# Substitutions in a Minibinder Against a DUF4440 Protein

The target is a DUF4440 domain-containing protein from Flavobacteriaceae.

Target sequence: MKKLIKILLPALVLTLFTSYSYSQRTDFSDRQAIIETTENFFIGDHTASIEHKKLSMHKKGAYRYIKRDGTYDEFIFDLDSAEADTRYKEEILSIEIYGKLALVRARLATNNGKAHYKLFTLHKADGKWKITTITWGSEIKL

Starting binder: DDEDDEELLFLLSQNIYLRRLGDDLYFVLFEINIPEEYVPSLIRYLARFFDRRNFDVEYARVINVDNNRYLIIAIRRRQ

Backbone model:
């Protein structure tokens, strides 16, 4: 029992070490930094955290979307206030990296079988990834 | 137990993405390849590990990105 626990934990770490990371090391830090930035956005929404919003969102960025009535609207990021938004379970589906530009596709699902899909554009400047645009379409059935 | 915790932290530090995000806030991310049924136990273990070291876990979850599973944890040091 006691030796099994000591063996299982190092084995889990070795699994992390020996997986894909060995062949993918060249882009390891950008991918993880983009995950960090995107998850800070989700944490900011869940916890009403200005701190996490500032860690994730660029001060000149915006929400850009089509309203239900078909018209375009935009919301310049407000990094000085926060309200909790816990309506959604967020899931990052994919990350594409093009130098200092990245695209994150995420699904924001409700308990009643509907979801928004959001696209996040991120830019790397001064060694930091920030969200510059968040756009989405209408809620759809899953 | 303390010896196991130090060994775990050393081994995890070899393969962990860890960033200081603010004065007392840290972001921890690492890829996992364990059966999903063990994830709640791992999160509880790590929460106790951080609690003993005067950190609150503010956020913890498993995510899937491009068929890779990651555990993310946001922790804050208690004042």
């Amino acid at each position: 029992m006691k030796k099994l626990i000591k063996i299982l934990l190092p084995a889990l770490v070795l699994t992390l070490f020996t997986s894909y990371s060995y062949s993918q090391r060249t882009d390891f830090s950008d991918r993880q930094a983009i995950i960090e930035t995107t998850e800070n956005f989700f944490i900011g929404d869940h916890t009403a955290s200005i701190e996490h919003k500032k860690l994730s969102m660029h001060k000149k960025g915006a929400y850009r979307y089509i309203k239900r009535d078909g018209t375009y609207d935009e919301f310049i990021f407000d990094l000085d206030s926060a309200e909790a938004d816990t309506r959604y379970k967020e899931e990052i589906l994919s990350i594409e990296i093009y130098g200092k530009l990245a695209l994150v596709r995420a699904r924001l699902a409700t308990n009643n079988g509907k979801a928004h899909y959001k696209l996040f554009t991120l830019h790397k400047a001064d060694g930091k990834w920030k969200i510059t645009t968040i756009t989405w379409g209408s809620e759809i059935k899953l | 137990d303390d010896e196991d915790d130090e060994e775990l932290l050393f081994l995890l530090s070899q393969n962990i993405y860890l960033r200081r995000l603010g004065d007392d806030l840290y972001f921890v991310l690492f890829e996992i390849n364990i059966p999903e049924e063990y994830v709640p136990s791992l999160i509880r273990y790590l929460a106790r590990f951080f609690d003993r070291r005067n950190f609150d876990v503010e956020y913890a979850r498993v995510i899937n990105v491009d068929n890779n599973r990651y555990l993310i944890i946001a922790i804050r040091r208690r004042q």

All structures here are modeled, and every verdict on binding is a prediction drawn from them, not a measurement.

## 1. Glu58Val and Arg76Ile

Problem: What follows from Glu58Val and Arg76Ile, on binder strands 3 and 4?

Solution: The pair is predicted to impair binding severely. Arg76 forms a salt bridge with target Glu51, and Glu58 grazes target His52. The variant cannot be placed reliably, so losing the bridge is only a possible cause.

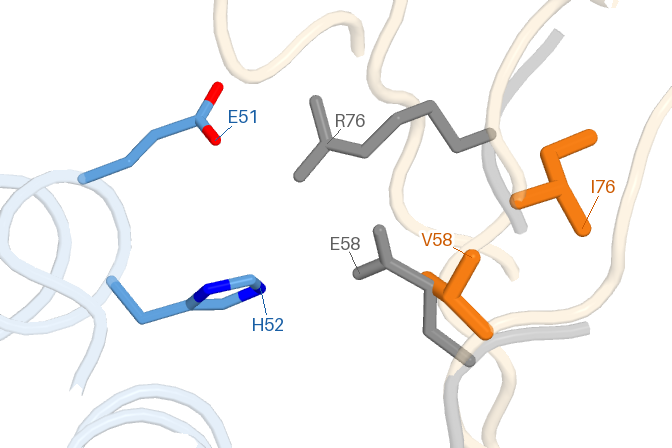
Arg76Ile and Glu58Val are overlaid on the earlier pose by target Glu51 and His52, with old side chains gray, new ones orange and target residues blue. Here and below, any dashes link polar atoms that lie close in one sampled model; the text follows the consensus of the predictions, so the two can differ.

## 2. Tyr17His and Ala74Thr

Problem: How do Tyr17His and Ala74Thr, on binder strands 1 and 4, fare?

Solution: The predicted effect is neutral, and the incumbent stays. His17 trades tyrosine's hydrogen bond to target Glu36 for one to Gln32, while lying against target Phe28 and Gln32. Position 74 remains marginal.

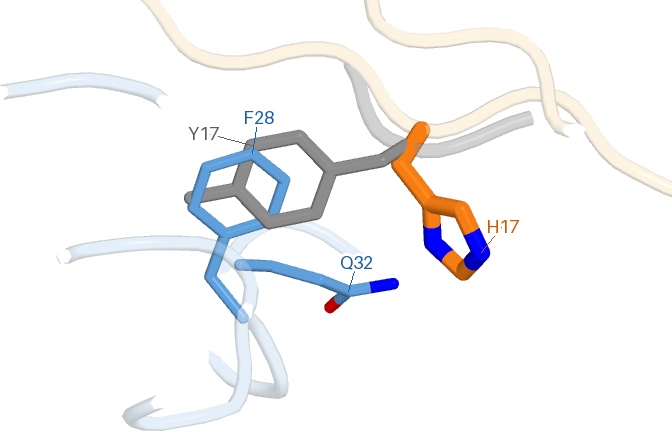
Tyr17His appears with target Phe28 and Gln32.

## 3. Asn33Leu

Problem: What does Asn33Leu do in a binder loop?

Solution: The variant is about level by the score and is set aside. The pose shifts, but neither residue consistently reaches the target.

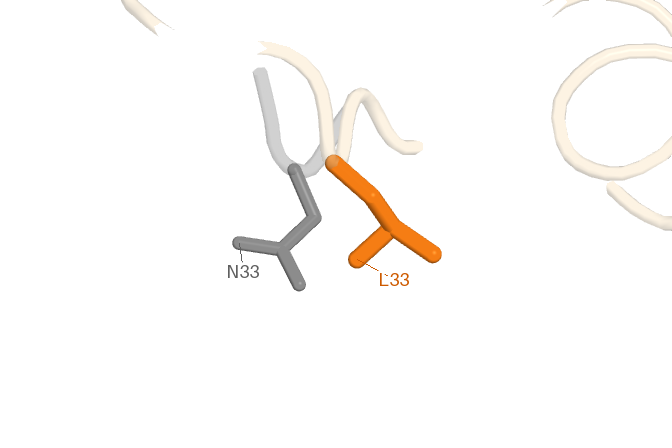
Asn33Leu is shown with no target residue nearby.

## 4. Asp66Glu

Problem: How does lengthening a binder loop side chain through Asp66Glu affect the prediction?

Solution: It is predicted to improve binding and is adopted. Glu66 keeps the salt bridge to target Arg31 and adds three target contacts: backbone pairing with Ile92, packing against Ser94 and a hydrogen bond to the Ile95 backbone. The extra methylene probably supplies the reach. Binder Asn64 also gains a backbone bond to Ile92.

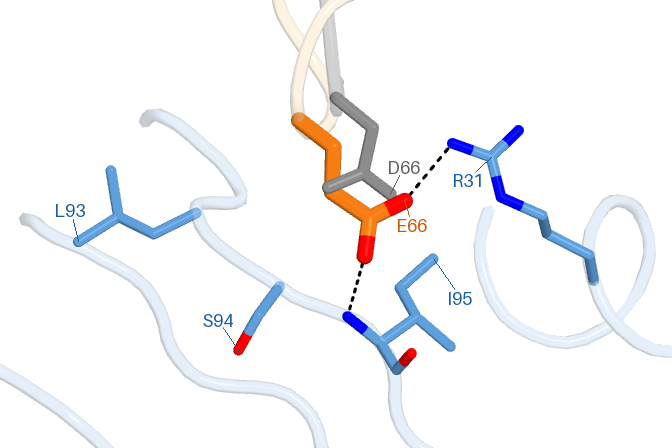
Asp66Glu is drawn with target Arg31, Ser94 and Ile95.

## 5. Tyr17Gln

Problem: Where does Tyr17Gln, on binder strand 1, leave the design?

Solution: It comes out far behind in the prediction. Gln17 retains target Phe28 but loses Gln32 and Glu36, and both backbone bonds to target Ile92 disappear. Since histidine is tolerated here, a ring resting against Gln32 may matter more than the Glu36 hydrogen bond.

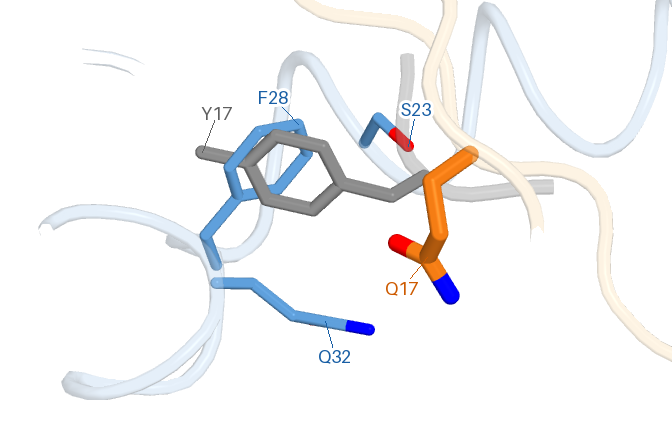
Tyr17Gln appears with target Ser23, Phe28 and Gln32.

## 6. Ile34Phe and Tyr59Glu

Problem: What happens with Ile34Phe in a binder loop and Tyr59Glu on strand 3?

Solution: Predicted binding hardly changes, and neither is kept. Like tyrosine, Glu59 contacts target Ile43 and hydrogen-bonds to His46, suggesting that this ring is dispensable. Position 34 makes no lasting contact either way.

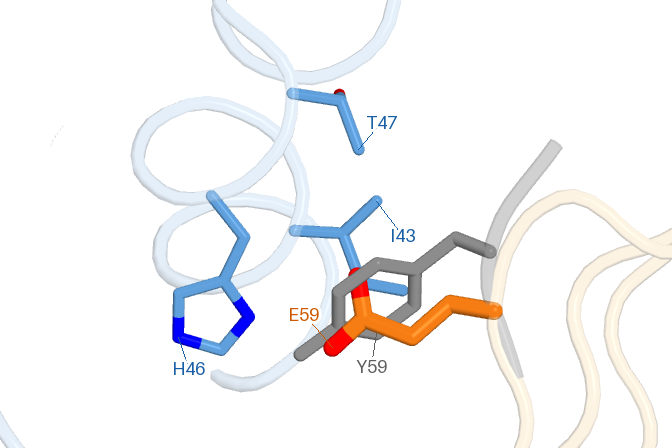
Tyr59Glu is shown beside target Ile43, His46 and Thr47.

## 7. Tyr26Phe and Asn64Thr

Problem: How do Tyr26Phe and Asn64Thr, on binder strands 2 and 3, compare with the incumbent?

Solution: The variant is superior by the score, and both carry forward. Phe26 only brushes target Phe17, while Thr64 preserves asparagine's contacts with target Glu91 and Ile92. In the shifted pose, binder Ile63 meets target Phe42 and Ile92, and binder Asp24 no longer sits near the like-charged target Glu51. Added packing and reduced repulsion may explain the gain, but neither substitution can be credited alone.

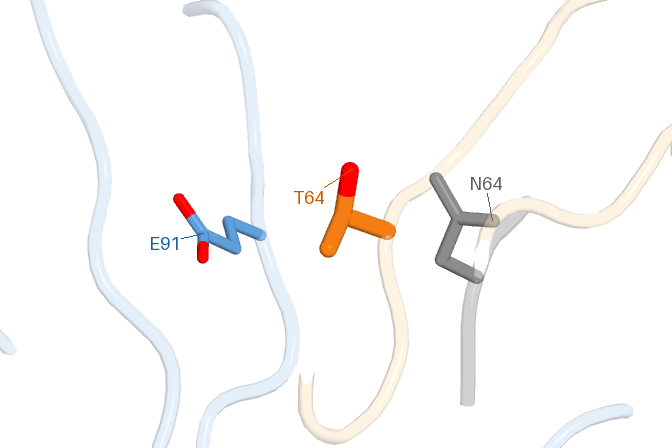
Asn64Thr appears beside target Glu91.

## 8. Phe27Tyr

Problem: What comes of adding a hydroxyl on binder strand 2 through Phe27Tyr?

Solution: The predicted effect is negative. Both rings rest against target Glu36 and Glu39. The hydroxyl gains no hydrogen bond to the target, so it may shed water without compensation.

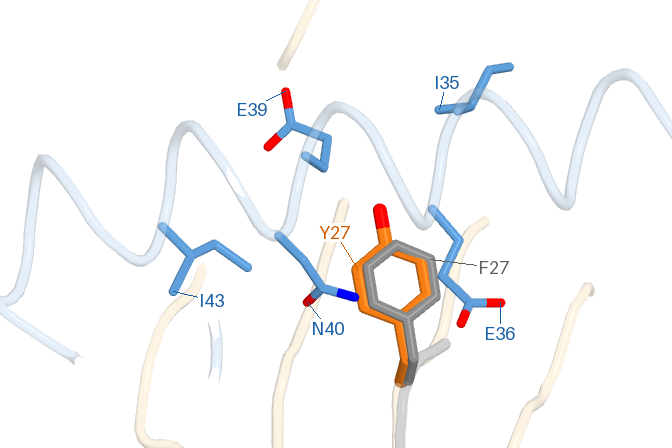
Phe27Tyr is drawn with target Glu36, Glu39 and Asn40.

## 9. Phe27His

Problem: How does Phe27His fare at the same binder position?

Solution: It is far inferior by the score. His27 hydrogen-bonds to target Glu36 and His52 but leaves Glu39. Binder Tyr17 also loses target Glu36, and binder Leu29 loses target Ile35. Polar bonds apparently cannot replace phenylalanine's packing.

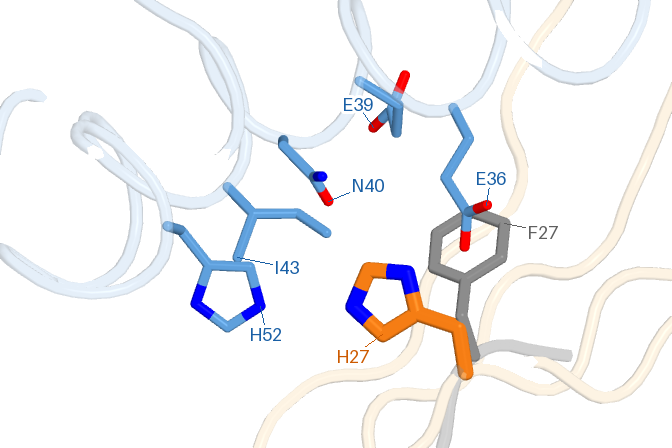
Phe27His appears with target Glu36, Glu39 and His52.

## 10. Leu25Ala and Arg76Lys

Problem: What results from Leu25Ala and Arg76Lys, on binder strands 2 and 4?

Solution: The predicted effect is strongly negative. Lys76 keeps the charge but loses the bridge to target Glu51, and Ala25 gives up light contacts with target Glu51, His52 and Leu55. Arginine's reach may matter, though either substitution could be responsible.

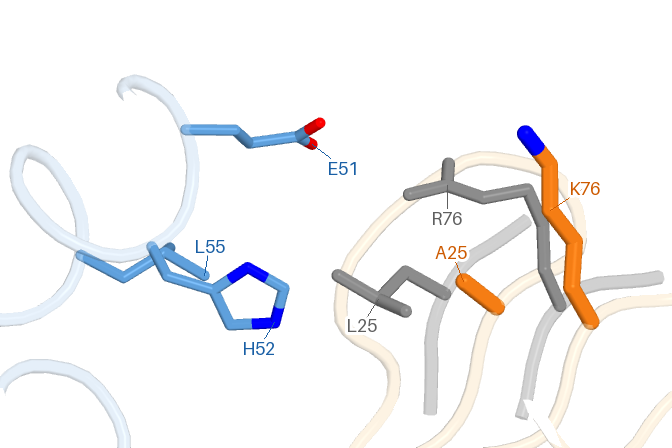
Leu25Ala and Arg76Lys are shown with target Glu51, His52 and Leu55.

## 11. Arg19Ile and Thr64Tyr

Problem: How does the binder respond to Arg19Ile on strand 1 and Thr64Tyr on strand 3?

Solution: It falls far behind in the prediction. Ile19 touches target Phe28 but cannot form arginine's salt bridge with Glu36. Tyr64 keeps threonine's contacts, making position 19 the likelier cause, though it is not isolated.

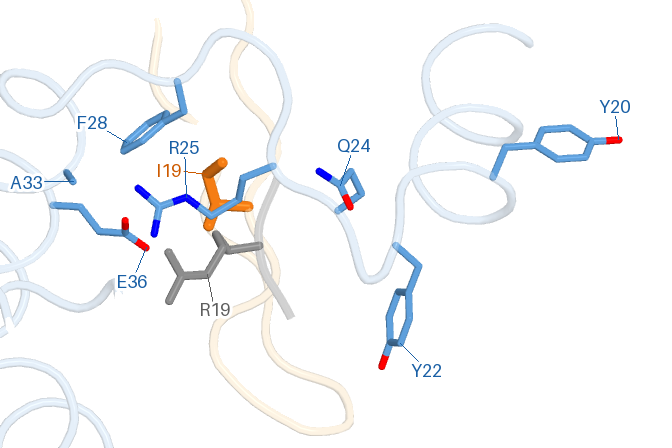
Arg19Ile is drawn with target Phe28, Ala33 and Glu36.

## 12. Arg20Asn and Glu66Asp

Problem: What if Arg20Asn on binder strand 1 accompanies the loop reversion Glu66Asp?

Solution: Together they are predicted to impair binding greatly. Asp66 holds target Arg31 but releases Ile92, Ser94 and Ile95, mirroring variant 4. Asn20 loses only a faint contact with target Tyr20, so the shorter acid probably matters more.

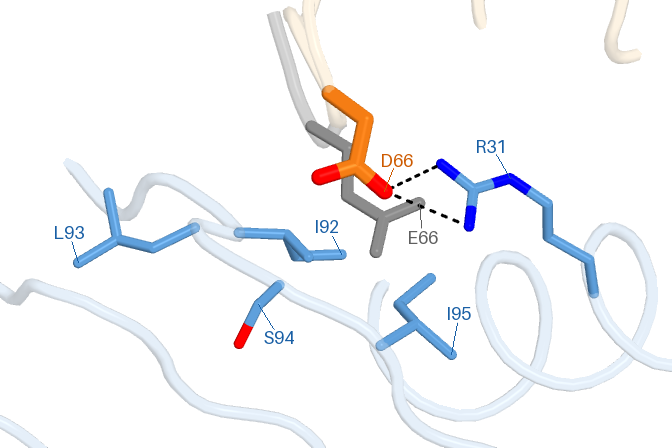
Glu66Asp appears with target Arg31, Ile92, Ser94 and Ile95.

## 13. Leu18Phe and Phe27Tyr

Problem: What does pairing Leu18Phe on binder strand 1 with Phe27Tyr yield?

Solution: The variant is inferior by the score. Position 18 exchanges target Leu16 and Tyr20 for Ser19, while Tyr27 keeps phenylalanine's contacts. The result resembles Phe27Tyr alone, with no sign of rescue.

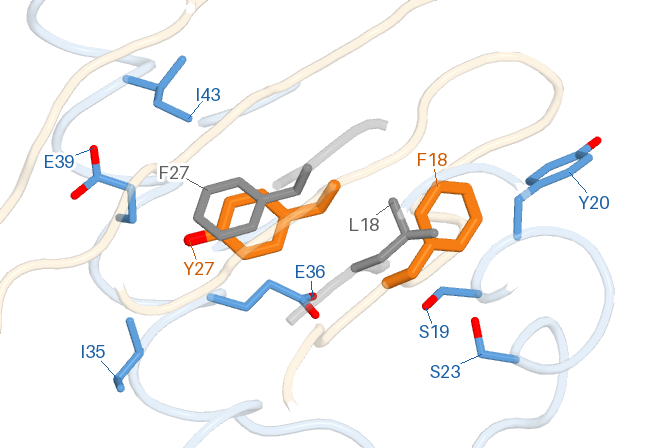
Leu18Phe and Phe27Tyr are shown with target Ser19, Tyr20, Glu36 and Glu39.

## 14. Arg19Lys

Problem: How does Arg19Lys, on binder strand 1, compare?

Solution: The prediction is roughly a tie, so Arg19 stays. Lys19 maintains the salt bridge to target Glu36 and touches Phe28, suggesting that either positive side chain serves.

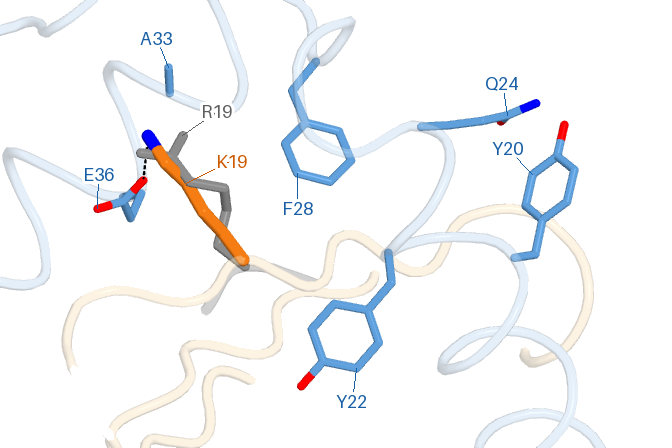
Arg19Lys is drawn with target Phe28 and Glu36.

## 15. Leu21Gln

Problem: What is the effect of Leu21Gln in a binder loop?

Solution: The variant comes out ahead in the prediction and becomes the incumbent. Leucine simply rests against target Glu36 and Leu55. Glutamine keeps the Leu55 contact and hydrogen-bonds to target Glu36 and Asn40, so its amide likely suits this partly polar patch.

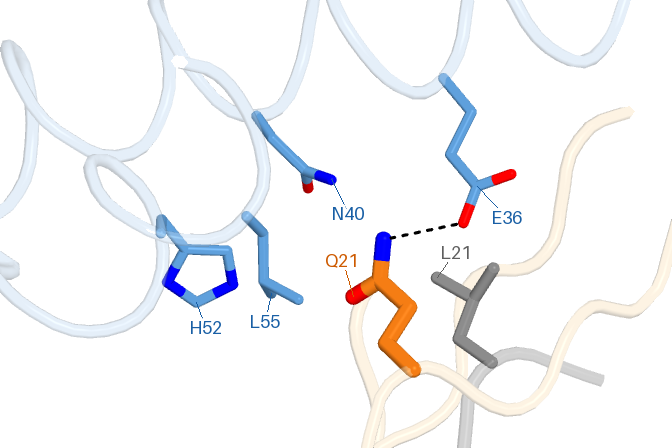
Leu21Gln appears with target Glu36, Asn40 and Leu55.

## 16. Phe27Tyr with Gln21 present

Problem: How does Phe27Tyr fare now that the binder carries Gln21?

Solution: It is predicted to impair binding sharply. Tyr27 hydrogen-bonds to target Asn40 and His52 but leaves Glu39. Binder Gln21 loses its own bond to Asn40, suggesting competition for that partner.

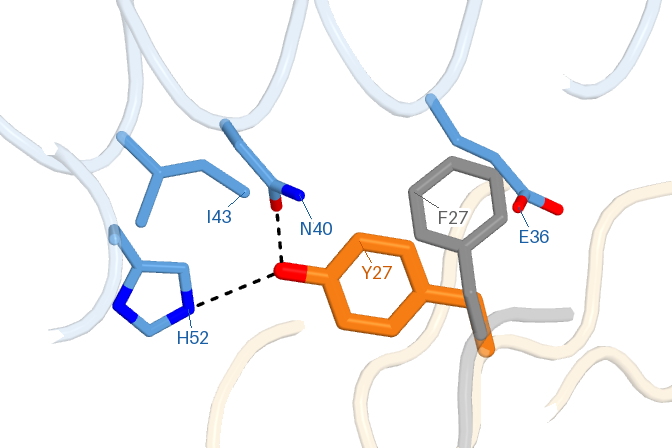
Phe27Tyr is shown with target Glu36, Asn40 and His52.

## The final design and its lessons

Variant 15 is the best overall, far superior to the start by the score. It combines Leu21Gln, Tyr26Phe, Asn64Thr and Asp66Glu in a confidently modeled interface.

Final binder: DDEDDEELLFLLSQNIYLRRQGDDLFFVLFEINIPEEYVPSLIRYLARFFDRRNFDVEYARVITVENNRYLIIAIRRRQ

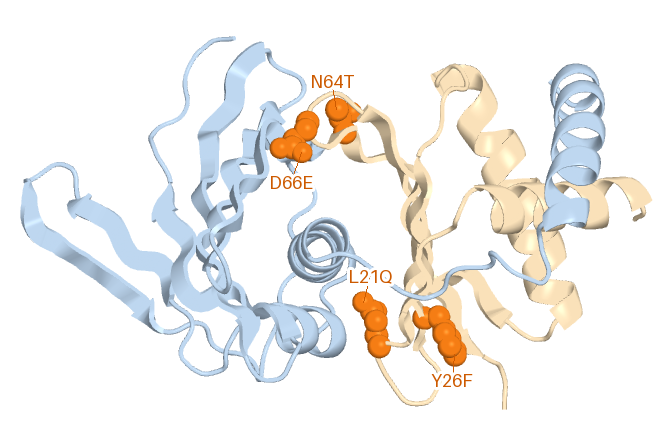
The final complex shows the target in pale blue, the binder in pale orange and the substituted side chains as orange spheres.

Along the target strand from Glu90 to Ile95, the predictions favor backbone pairing from binder positions 64 and 66, with hydrophobic Ile63 and Val65 against target Ile92. Glutamate is preferred to aspartate at 66, where it engages both that strand and target Arg31.

Against the target helices, they favor a ring at binder position 17, a glutamine at 21 and a nonpolar phenylalanine at 27. Arginine or lysine appears to suit 19, and arginine 76, although the evidence for needing them comes from paired substitutions. Binder Arg61, never varied, bridges target Glu39 and Glu90, while position 59 accepts tyrosine or glutamate opposite target His46.

The predictions argue against glutamine at binder position 17 and against tyrosine or histidine at 27, where even new hydrogen bonds do not appear to repay lost packing.